Nanobody changes at a strand surface of an Ig-like SoxY domain

A tyrosine on one of the target's β-strands is the most distinctive residue of this site, and the starting nanobody approached it from its framework, CDR2 and CDR3. Around it lay hydrophobic strand residues mixed with acidic and basic side chains. The target is an Ig-like SoxY domain-containing protein from Hyphomicrobiales. All structures and outcomes here were computed rather than measured, so they are plausible predictions that remain untested.

Target sequence: MLRRMMLRGPMLAAVALAGAAQAAEGMVFGCMPLRAKGEQQIEAYIDGFVPGDYPPSKIESIRVLARFGADVYEFFPEHVKQIELSGGALRIHLLQPLSAGAVAEMRIEGNLAAKKGGEAPMQVWLRNERREARGDVRCTIE

Starting nanobody: QVQLQESGGGLVQPGGSLRLSCAASGTLSSIRFMGWYRQAPGKERELVASIRLGGSTNYAESVEGRFTISRDNVKNTLYLQMNSLKPEDTAMYYCRDIFGDSWGQGTQVTVSS

Here is the predicted structure of the unmutated complex.
């Protein structure tokens, strides 16, 4: 049984803004689980928008869905604390408040592919008060 | 919000094939991550296949090499081609926006000799 972490906030406004950008010029940043087998603690999907051309100078509208055992964590653009992108090196830091003052923290780190459409492995790390877990994703910009 | 409806389930013998369809009421290309989930009796729902708007796919280990997810943005339809079916593939199958909030009714797949 999957348990969703229910702190969704005012996501309708954020989703509407991301949806409105669908007509704008740009690219889609997307990540999927890298491994389908073995012991991977986190299964994560990451979505984002890249304005302009490759190589990207920024990534916006980051949204994450991550499974950690029976728990499901959703991160929305308002949970992004920092995005660092320099020389193809990407680091994303997300913090989501949960009930009772707890937080969920996620980091995504790796290097973007040299060419548009290329796949790049990245490491993901998820922590809350009681657990932490790691996983791998494969990311593309297209 | 795009509404999705599953079809194409049925009764099939082991080793057989089925193709599931997921018809969208709106523009499928507005959904960046789509997936097929399944739920067998007494078990939790599990994601068995996913596809990104750009065409990248991911499969659960138990179905890799046997199932193929695809999307047709012109027909607004997501597909799951299931080959070499086994009794353990018996489940209710659901298509879904991976980032979505709700589940449809699903389509039953039963693999039995």
């Amino acid at each position: 049984m999957l348990r969703r972490m229910m702190l969704r906030g005012p996501m309708l406004a954020a989703v509407a803004l991301a949806g409105a950008a669908q007509a704008a010029e740009g690219m889609v940043f997307g990540c999927m689980p890298l491994r389908a087998k073995g012991e991977q603690q986190i299964e994560a999907y990451i979505d984002g928008f890249v304005p302009g051309d490759y190589p990207p100078s920024k990534i916006e509208s980051i949204r994450v869905l991550a499974r950690f055992g029976a728990d499901v964590y959703e991160f929305f653009p308002e949970h992004v604390k920092q995005i660092e992108l320099s020389g193809g090196a990407l680091r994303i830091h997300l913090l989501q408040p949960l009930s009772a003052g707890a937080v969920a923290e996620m980091r995504i780190e790796g290097n973007l592919a040299a060419k548009k459409g290329g796949e790049a492995p990245m490491q993901v790390w998820l922590r809350n008060e009681r657990r932490e877990a790691r996983g791998d994703v494969r990311c593309t910009i297209e | 919000q795009v509404q999705l409806q599953e079809s194409g389930g049925g009764l099939v013998q082991p080793g057989g094939s089925l193709r599931l369809s997921c018809a969208a009421s709106g523009t499928l290309s507005s959904i960046r991550f789509m997936g097929w989930y399944r739920q067998a009796p007494g078990k939790e729902r599990e994601l068995v296949a996913s596809i990104r708007l750009g065409g990248s796919t991911n499969y659960a280990e138990s179905v890799e090499g046997r199932f193929t997810i695809s999307r047709d943005n012109v027909k607004n339809t997501l597909y799951l081609q299931m080959n070499s079916l086994k009794p353990e593939d018996t489940a209710m199958y659901y298509c879904r926006d991976i980032f979505g909030d709700s589940w449809g009714q699903g389509t039953q797949v039963t693999v039995s000799s």

Numbering runs sequentially along each chain and follows no antibody scheme. At the start, the target's tyrosine, Y45, was surrounded by binder residues F33, L47, S50, I98 and F99. Binder R32 formed a salt bridge with target D47, and binder R52 formed another with target E142. Each mutant was made from the best design so far, the incumbent, and judged against it.

The binder change F33→H, in CDR1, was predicted to be damaging. The phenylalanine had rested against target G30, Y45, I46 and D47, whereas the histidine made hydrogen bonds to D47 and the backbone of I46. Elsewhere, binder R32 lost its salt bridge, and binder S50 lost both its hydrogen bond and its packing with Y45. The new polar bonds apparently did not make up for the loss of a nonpolar ring and the disturbance of its neighbours. The starting design remained the incumbent.

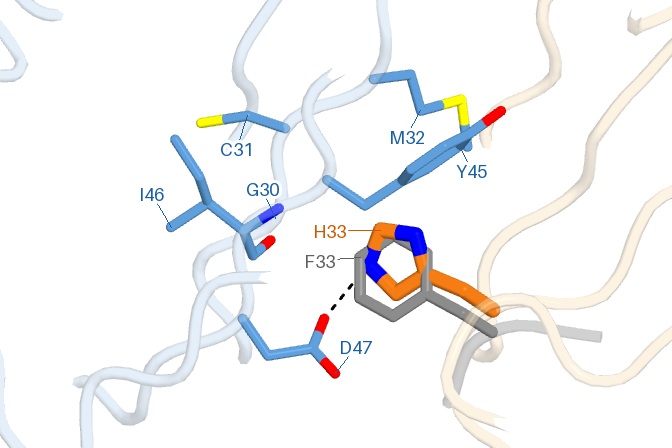
Binder F33→H beside target G30, Y45, I46 and D47, with the old side chain gray, the new one orange and target residues blue. The close-ups each come from a single predicted structure, whose polar contacts are dashed; the description keeps to bonds found in a majority of the models.

With R52→S in CDR2, the modelled interface improved. The arginine had lain across target G30, M32 and E142, with hydrogen bonds to T140 and the V28 backbone as well as its salt bridge. The serine only grazed M32. However, binder F33 gave up target D47 and picked up C31, and binder S56 gained a hydrogen bond to target E119. Removing the long side chain may have let the neighbouring loops settle more comfortably, although the contacts alone would not have suggested a gain. This mutant became the incumbent.

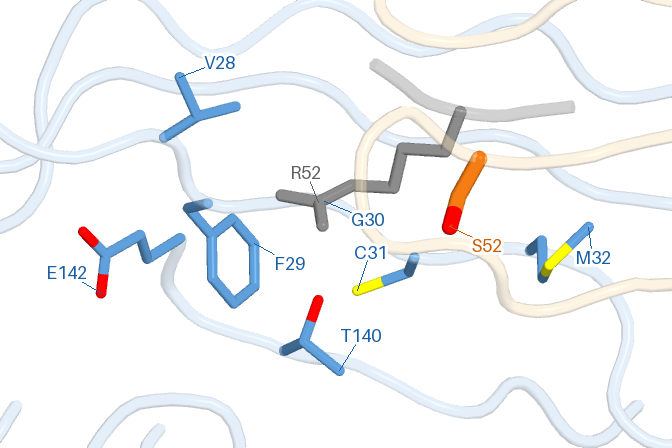
Binder R52→S among target V28, G30, M32, T140 and E142.

S30→R in the binder's CDR1 was predicted to be tolerated, with no real gain. Neither side chain held a lasting contact with the target. Further away, binder Y59 formed a backbone hydrogen bond with target K37 and binder A60 settled against the same lysine, while binder N58 left target P33. These rearrangements had no clear net effect, and the change was not kept.

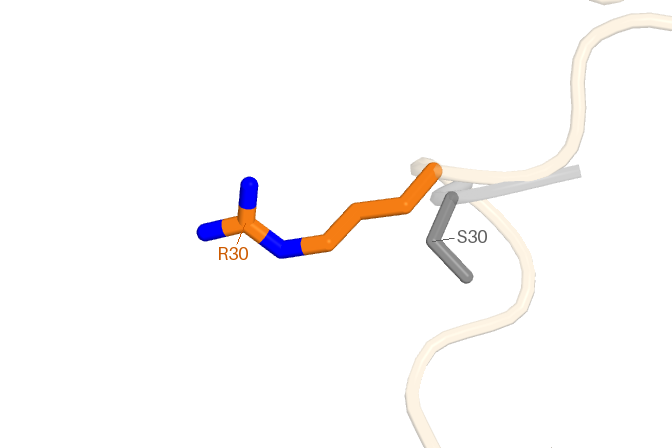
Binder S30→R, with no target residue near enough to be drawn.

The pair N58→D + D101→T was expected to help. In CDR2, the asparagine had leaned on target P33. The aspartate preserved that contact and added packing and a salt bridge with target R35, a loop residue well suited to an acidic partner. Position 101, in CDR3, had no persistent target contact before or after. The salt bridge is the more obvious explanation, but neither change was tested alone, so the credit belongs to the pair. Both were carried forward.

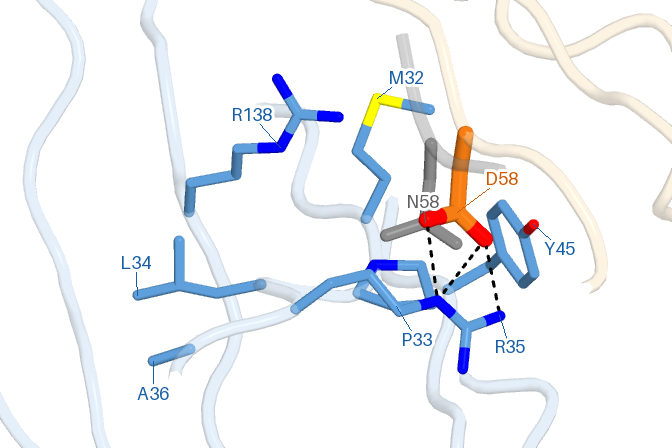
The N58→D change of this binder pair, with target M32, P33, R35, Y45 and R138 nearby.

The modelled interface deteriorated sharply with F33→G + S52→W. Binder F33 had been covering target G30, C31, M32 and Y45, and glycine held none of them. The tryptophan reached M32, Y45 and D47, but the nanobody shifted on the target. Binder S50 lost its hold on Y45, and binder D58 left target P33 and took up a hydrogen bond to Y45. A ring at 52 did not replace the ring at 33 in this mutant, though the harm cannot be divided between the two changes. Both were discarded.

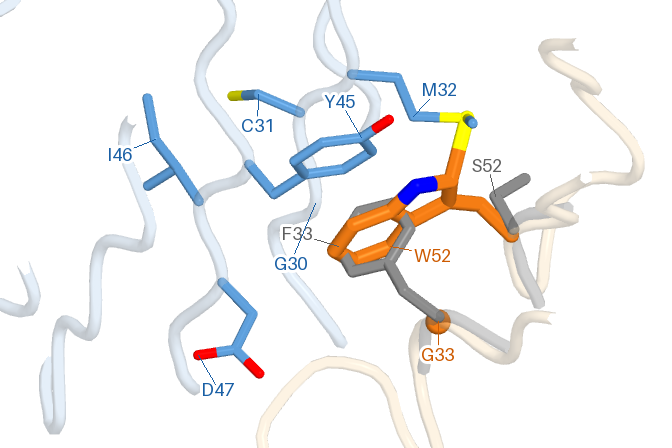
Binder F33→G + S52→W against target G30, C31, M32, Y45 and D47.

M34→V made no appreciable difference to the prediction. Although it sits next to F33 in the binder's CDR1, this position did not engage the target with either side chain. In nanobodies it usually points into the core, where one hydrophobic residue may substitute for another. The incumbent kept its methionine.

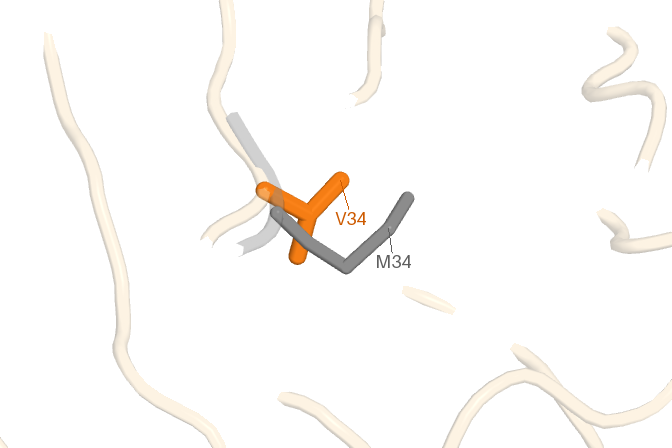
Binder M34→V, shown without target residues because none lies close enough.

S30→R was tried again, now alongside binder D58 and T101, and was again predicted to be neutral. Like the serine, the arginine found no stable partner on the target, so its charge had little to act on. It was not retained.

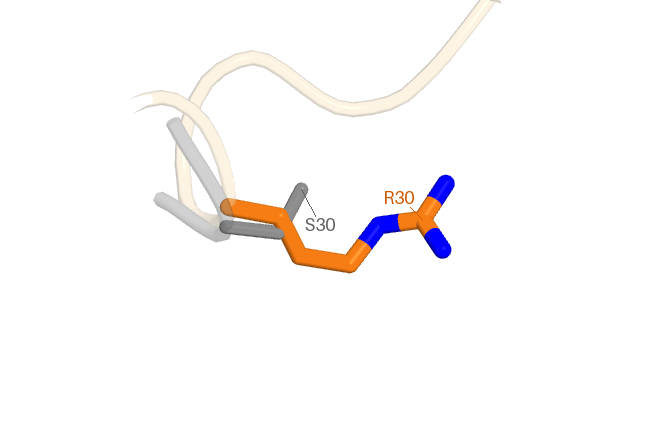
Binder S30→R, with the target too distant to appear.

The CDR2 change S56→G was also predicted to be tolerated. The serine's hydrogen bond to target E119 disappeared, and the glycine merely brushed target M32 and R138. That bond to a loop side chain therefore seemed to contribute little, as is common when water can take the place of a polar partner. With no gain, the serine stayed.

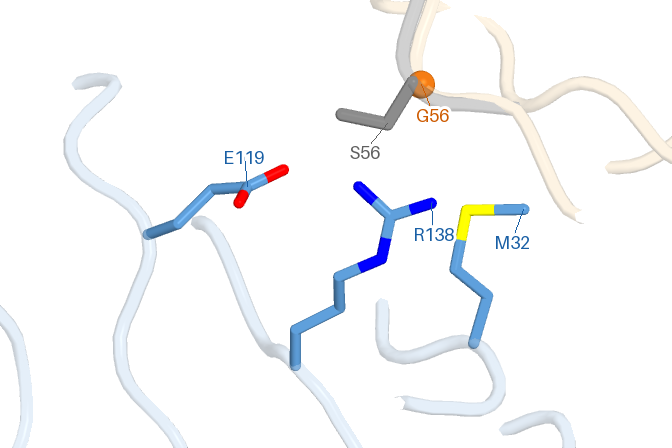
Binder S56→G near target M32, E119 and R138.

S50→I, in CDR2, was expected to hurt badly. The serine had both touched target Y45 and hydrogen-bonded to it, while isoleucine could only pack against it. The binder moved, its F33 coming away from target G30 and C31 and its L47 from Y45. Binder D58 gained a salt bridge with target K37, plus packing and a hydrogen bond with Y45, without rescuing the mutant. A branched nonpolar side chain probably fitted poorly where a small hydroxyl had met the tyrosine. The incumbent stood.

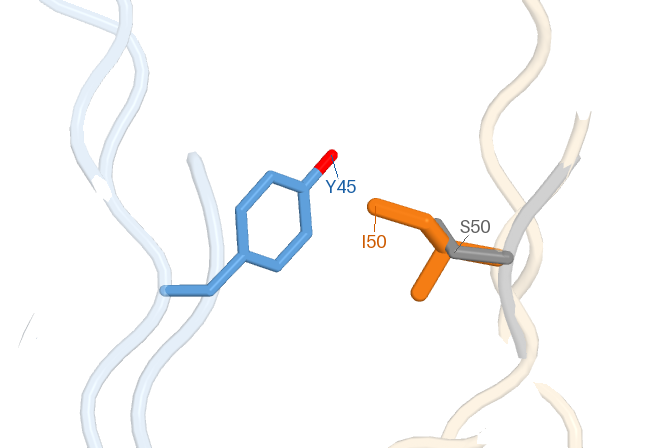
Binder S50→I beside target Y45, with the old binder laid onto the new pose.

R32→G + S52→H left the modelled interface about as good as before. In CDR1, the arginine's packing with target V28 and D47 and its salt bridge to D47 gave way to faint contacts with D47 and R63. The histidine lay against target V28 and G30 and hydrogen-bonded to D47 and the F29 backbone. The pose shifted: binder F33 exchanged G30 and C31 for D47, while binder D58 met target M32 and replaced S50 as the hydrogen-bond partner of Y45. Gains and losses may have cancelled, and position 52 could evidently hold a ring in this combination. Neither change was adopted.

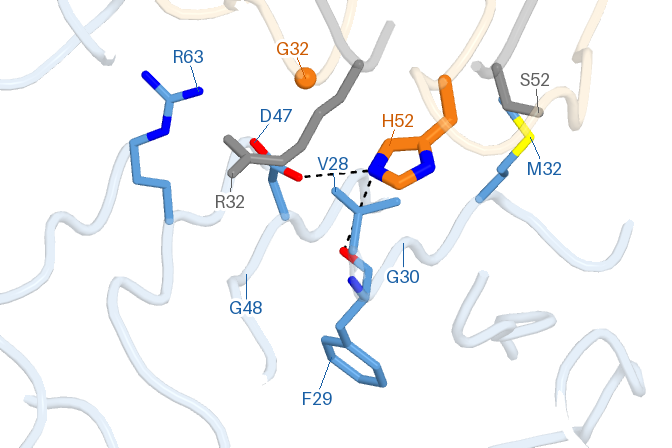
Binder R32→G + S52→H with target V28, F29, G30, D47 and R63.

S50→P was predicted to be severely damaging. Proline touched target M32 and Y45 but could not supply the serine's hydrogen bond. Binder R32 gained contact with target G48 and binder F33 with D47, while binder D58 lost P33 and binder F99 lost I46. Proline may also have strained the local backbone. Its shared failure with isoleucine suggests that this position prefers a small polar residue, and S50 was retained.

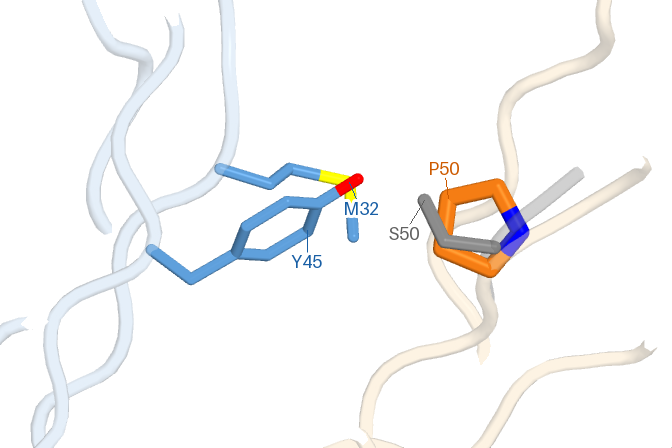
Binder S50→P next to target M32 and Y45.

R32→N was predicted to be advantageous. The asparagine kept the contact with target V28 but gave up the packing and salt bridge with D47. Elsewhere, the backbone of binder Y59 gained a hydrogen bond to target R35. The contacts do not fully explain the gain, though a shorter, neutral side chain may have sat more easily near target R63 than a long positive one. This mutant became the incumbent, so both of the binder's original interface arginines were now gone.

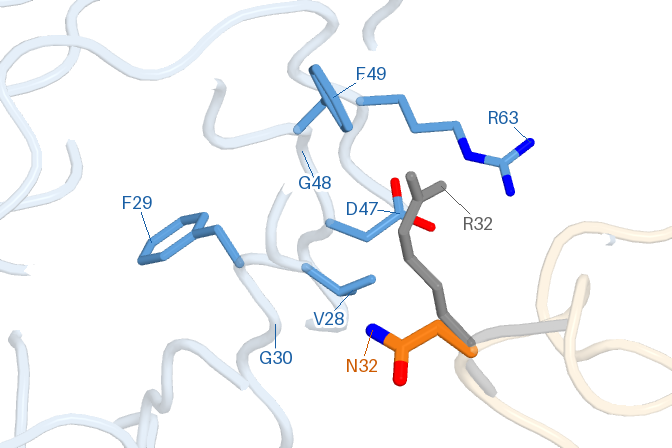
Binder R32→N near target V28, D47, G48 and R63.

F99→E, in CDR3, was expected to hurt greatly. The phenylalanine had spanned target Y45, I46, D47, R63, V64 and L65, and with glutamate the model could not place the binder with any confidence. Target R63 might look like a partner for an acid, but the change also put a negative charge beside D47 and against largely nonpolar surface. It was rejected.

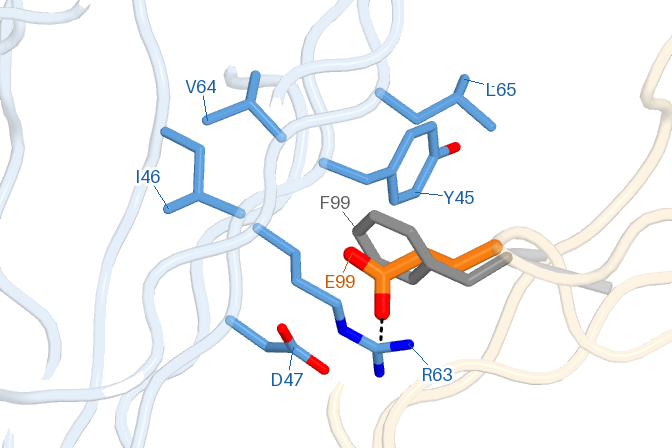
Binder F99→E with target Y45, I46, D47, R63, V64 and L65.

With F99→A, the modelled interface again deteriorated steeply. Of the phenylalanine's partners, alanine retained only target L65, and the nanobody adopted a different pose. Since alanine adds no charge, repulsion cannot explain both results at this position. The common loss was the large aromatic ring, which probably anchored CDR3 across the strands. F99 stayed.

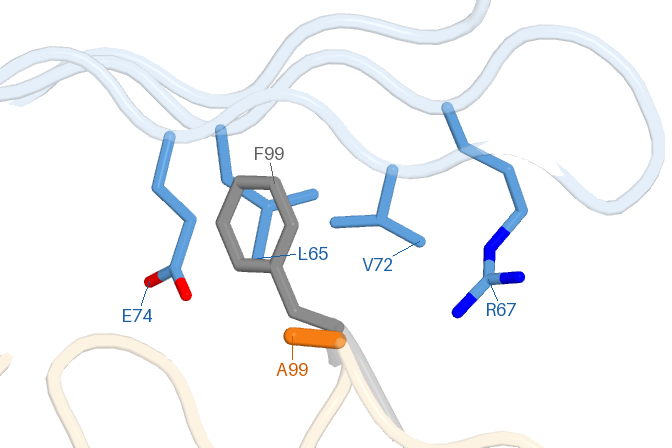
Binder F99→A near target L65, R67, V72 and E74, with the old binder laid onto the new pose.

S30→R, retested in the incumbent carrying N32, once more left the prediction essentially unchanged. Position 30 still made no sustained target contact. Binder Y59 lost its backbone hydrogen bond to target R35 at no evident cost, which cautions against crediting that bond for the benefit of R32→N. The arginine was again left out.

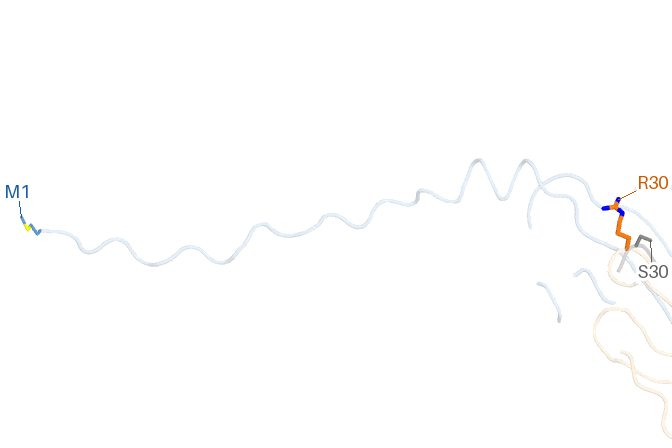
Binder S30→R, with target M1 drawn nearby.

S56→N was predicted to be tolerated but offered no advantage. In this incumbent the serine only skimmed target M32, E119 and R138, whereas the asparagine hydrogen-bonded to E142. Binder N32 also gained a hydrogen bond to target D47, and binder F33 regained contact with it. Added polar contacts here seemed to matter as little as the bond removed by glycine, and the incumbent was unchanged.

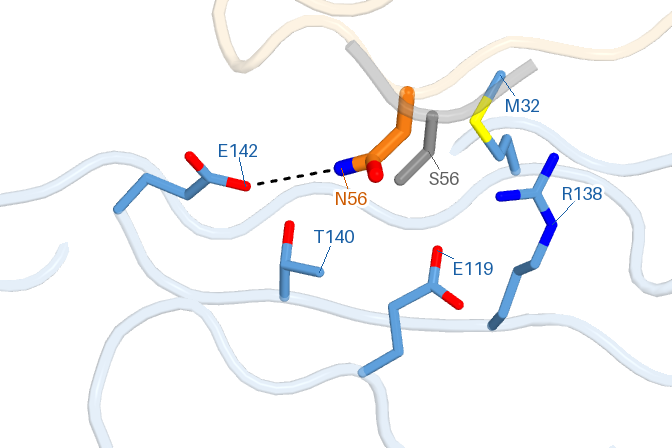
Binder S56→N with target M32, E119, R138, T140 and E142.

The best design overall carried R32→N + R52→S + N58→D + D101→T. It was predicted to be far better than the start, and its interface was modelled with confidence.

Final nanobody: QVQLQESGGGLVQPGGSLRLSCAASGTLSSINFMGWYRQAPGKERELVASISLGGSTDYAESVEGRFTISRDNVKNTLYLQMNSLKPEDTAMYYCRDIFGTSWGQGTQVTVSS

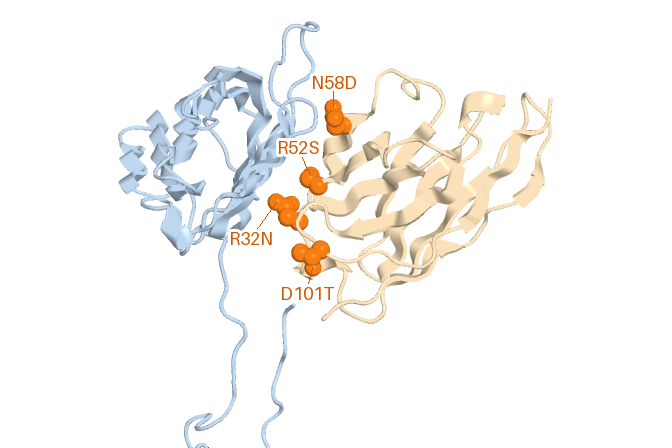
The whole final complex, with the target pale blue, the binder pale orange and the side chains that differ from the start as orange spheres.

For this target, the predictions favor a binder that surrounds Y45 and covers the strands on either side. Binder positions 33 and 99 did best with phenylalanine, the first over target G30, C31 and M32 and the second over I46, D47 and R63 to L65, with both meeting Y45. Position 50 favored a small hydroxyl-bearing side chain against the tyrosine, while binder L47 and I98, never varied, completed the packing. In CDR2, the backbones of binder G54, T57 and Y59 hydrogen-bonded to target E142, R138 and R35, respectively. An acid at 58 facing R35 is worth keeping, although it was tested only together with T101.

Short, neutral polar residues were favored over arginine at binder positions 32 and 52, even at the cost of salt bridges to target D47 and E142. The changes tried at binder positions 30, 34 and 56 offered no predicted gain. The models argue against shrinking or charging F99, making F33 polar, or putting a bulky nonpolar residue or proline at 50.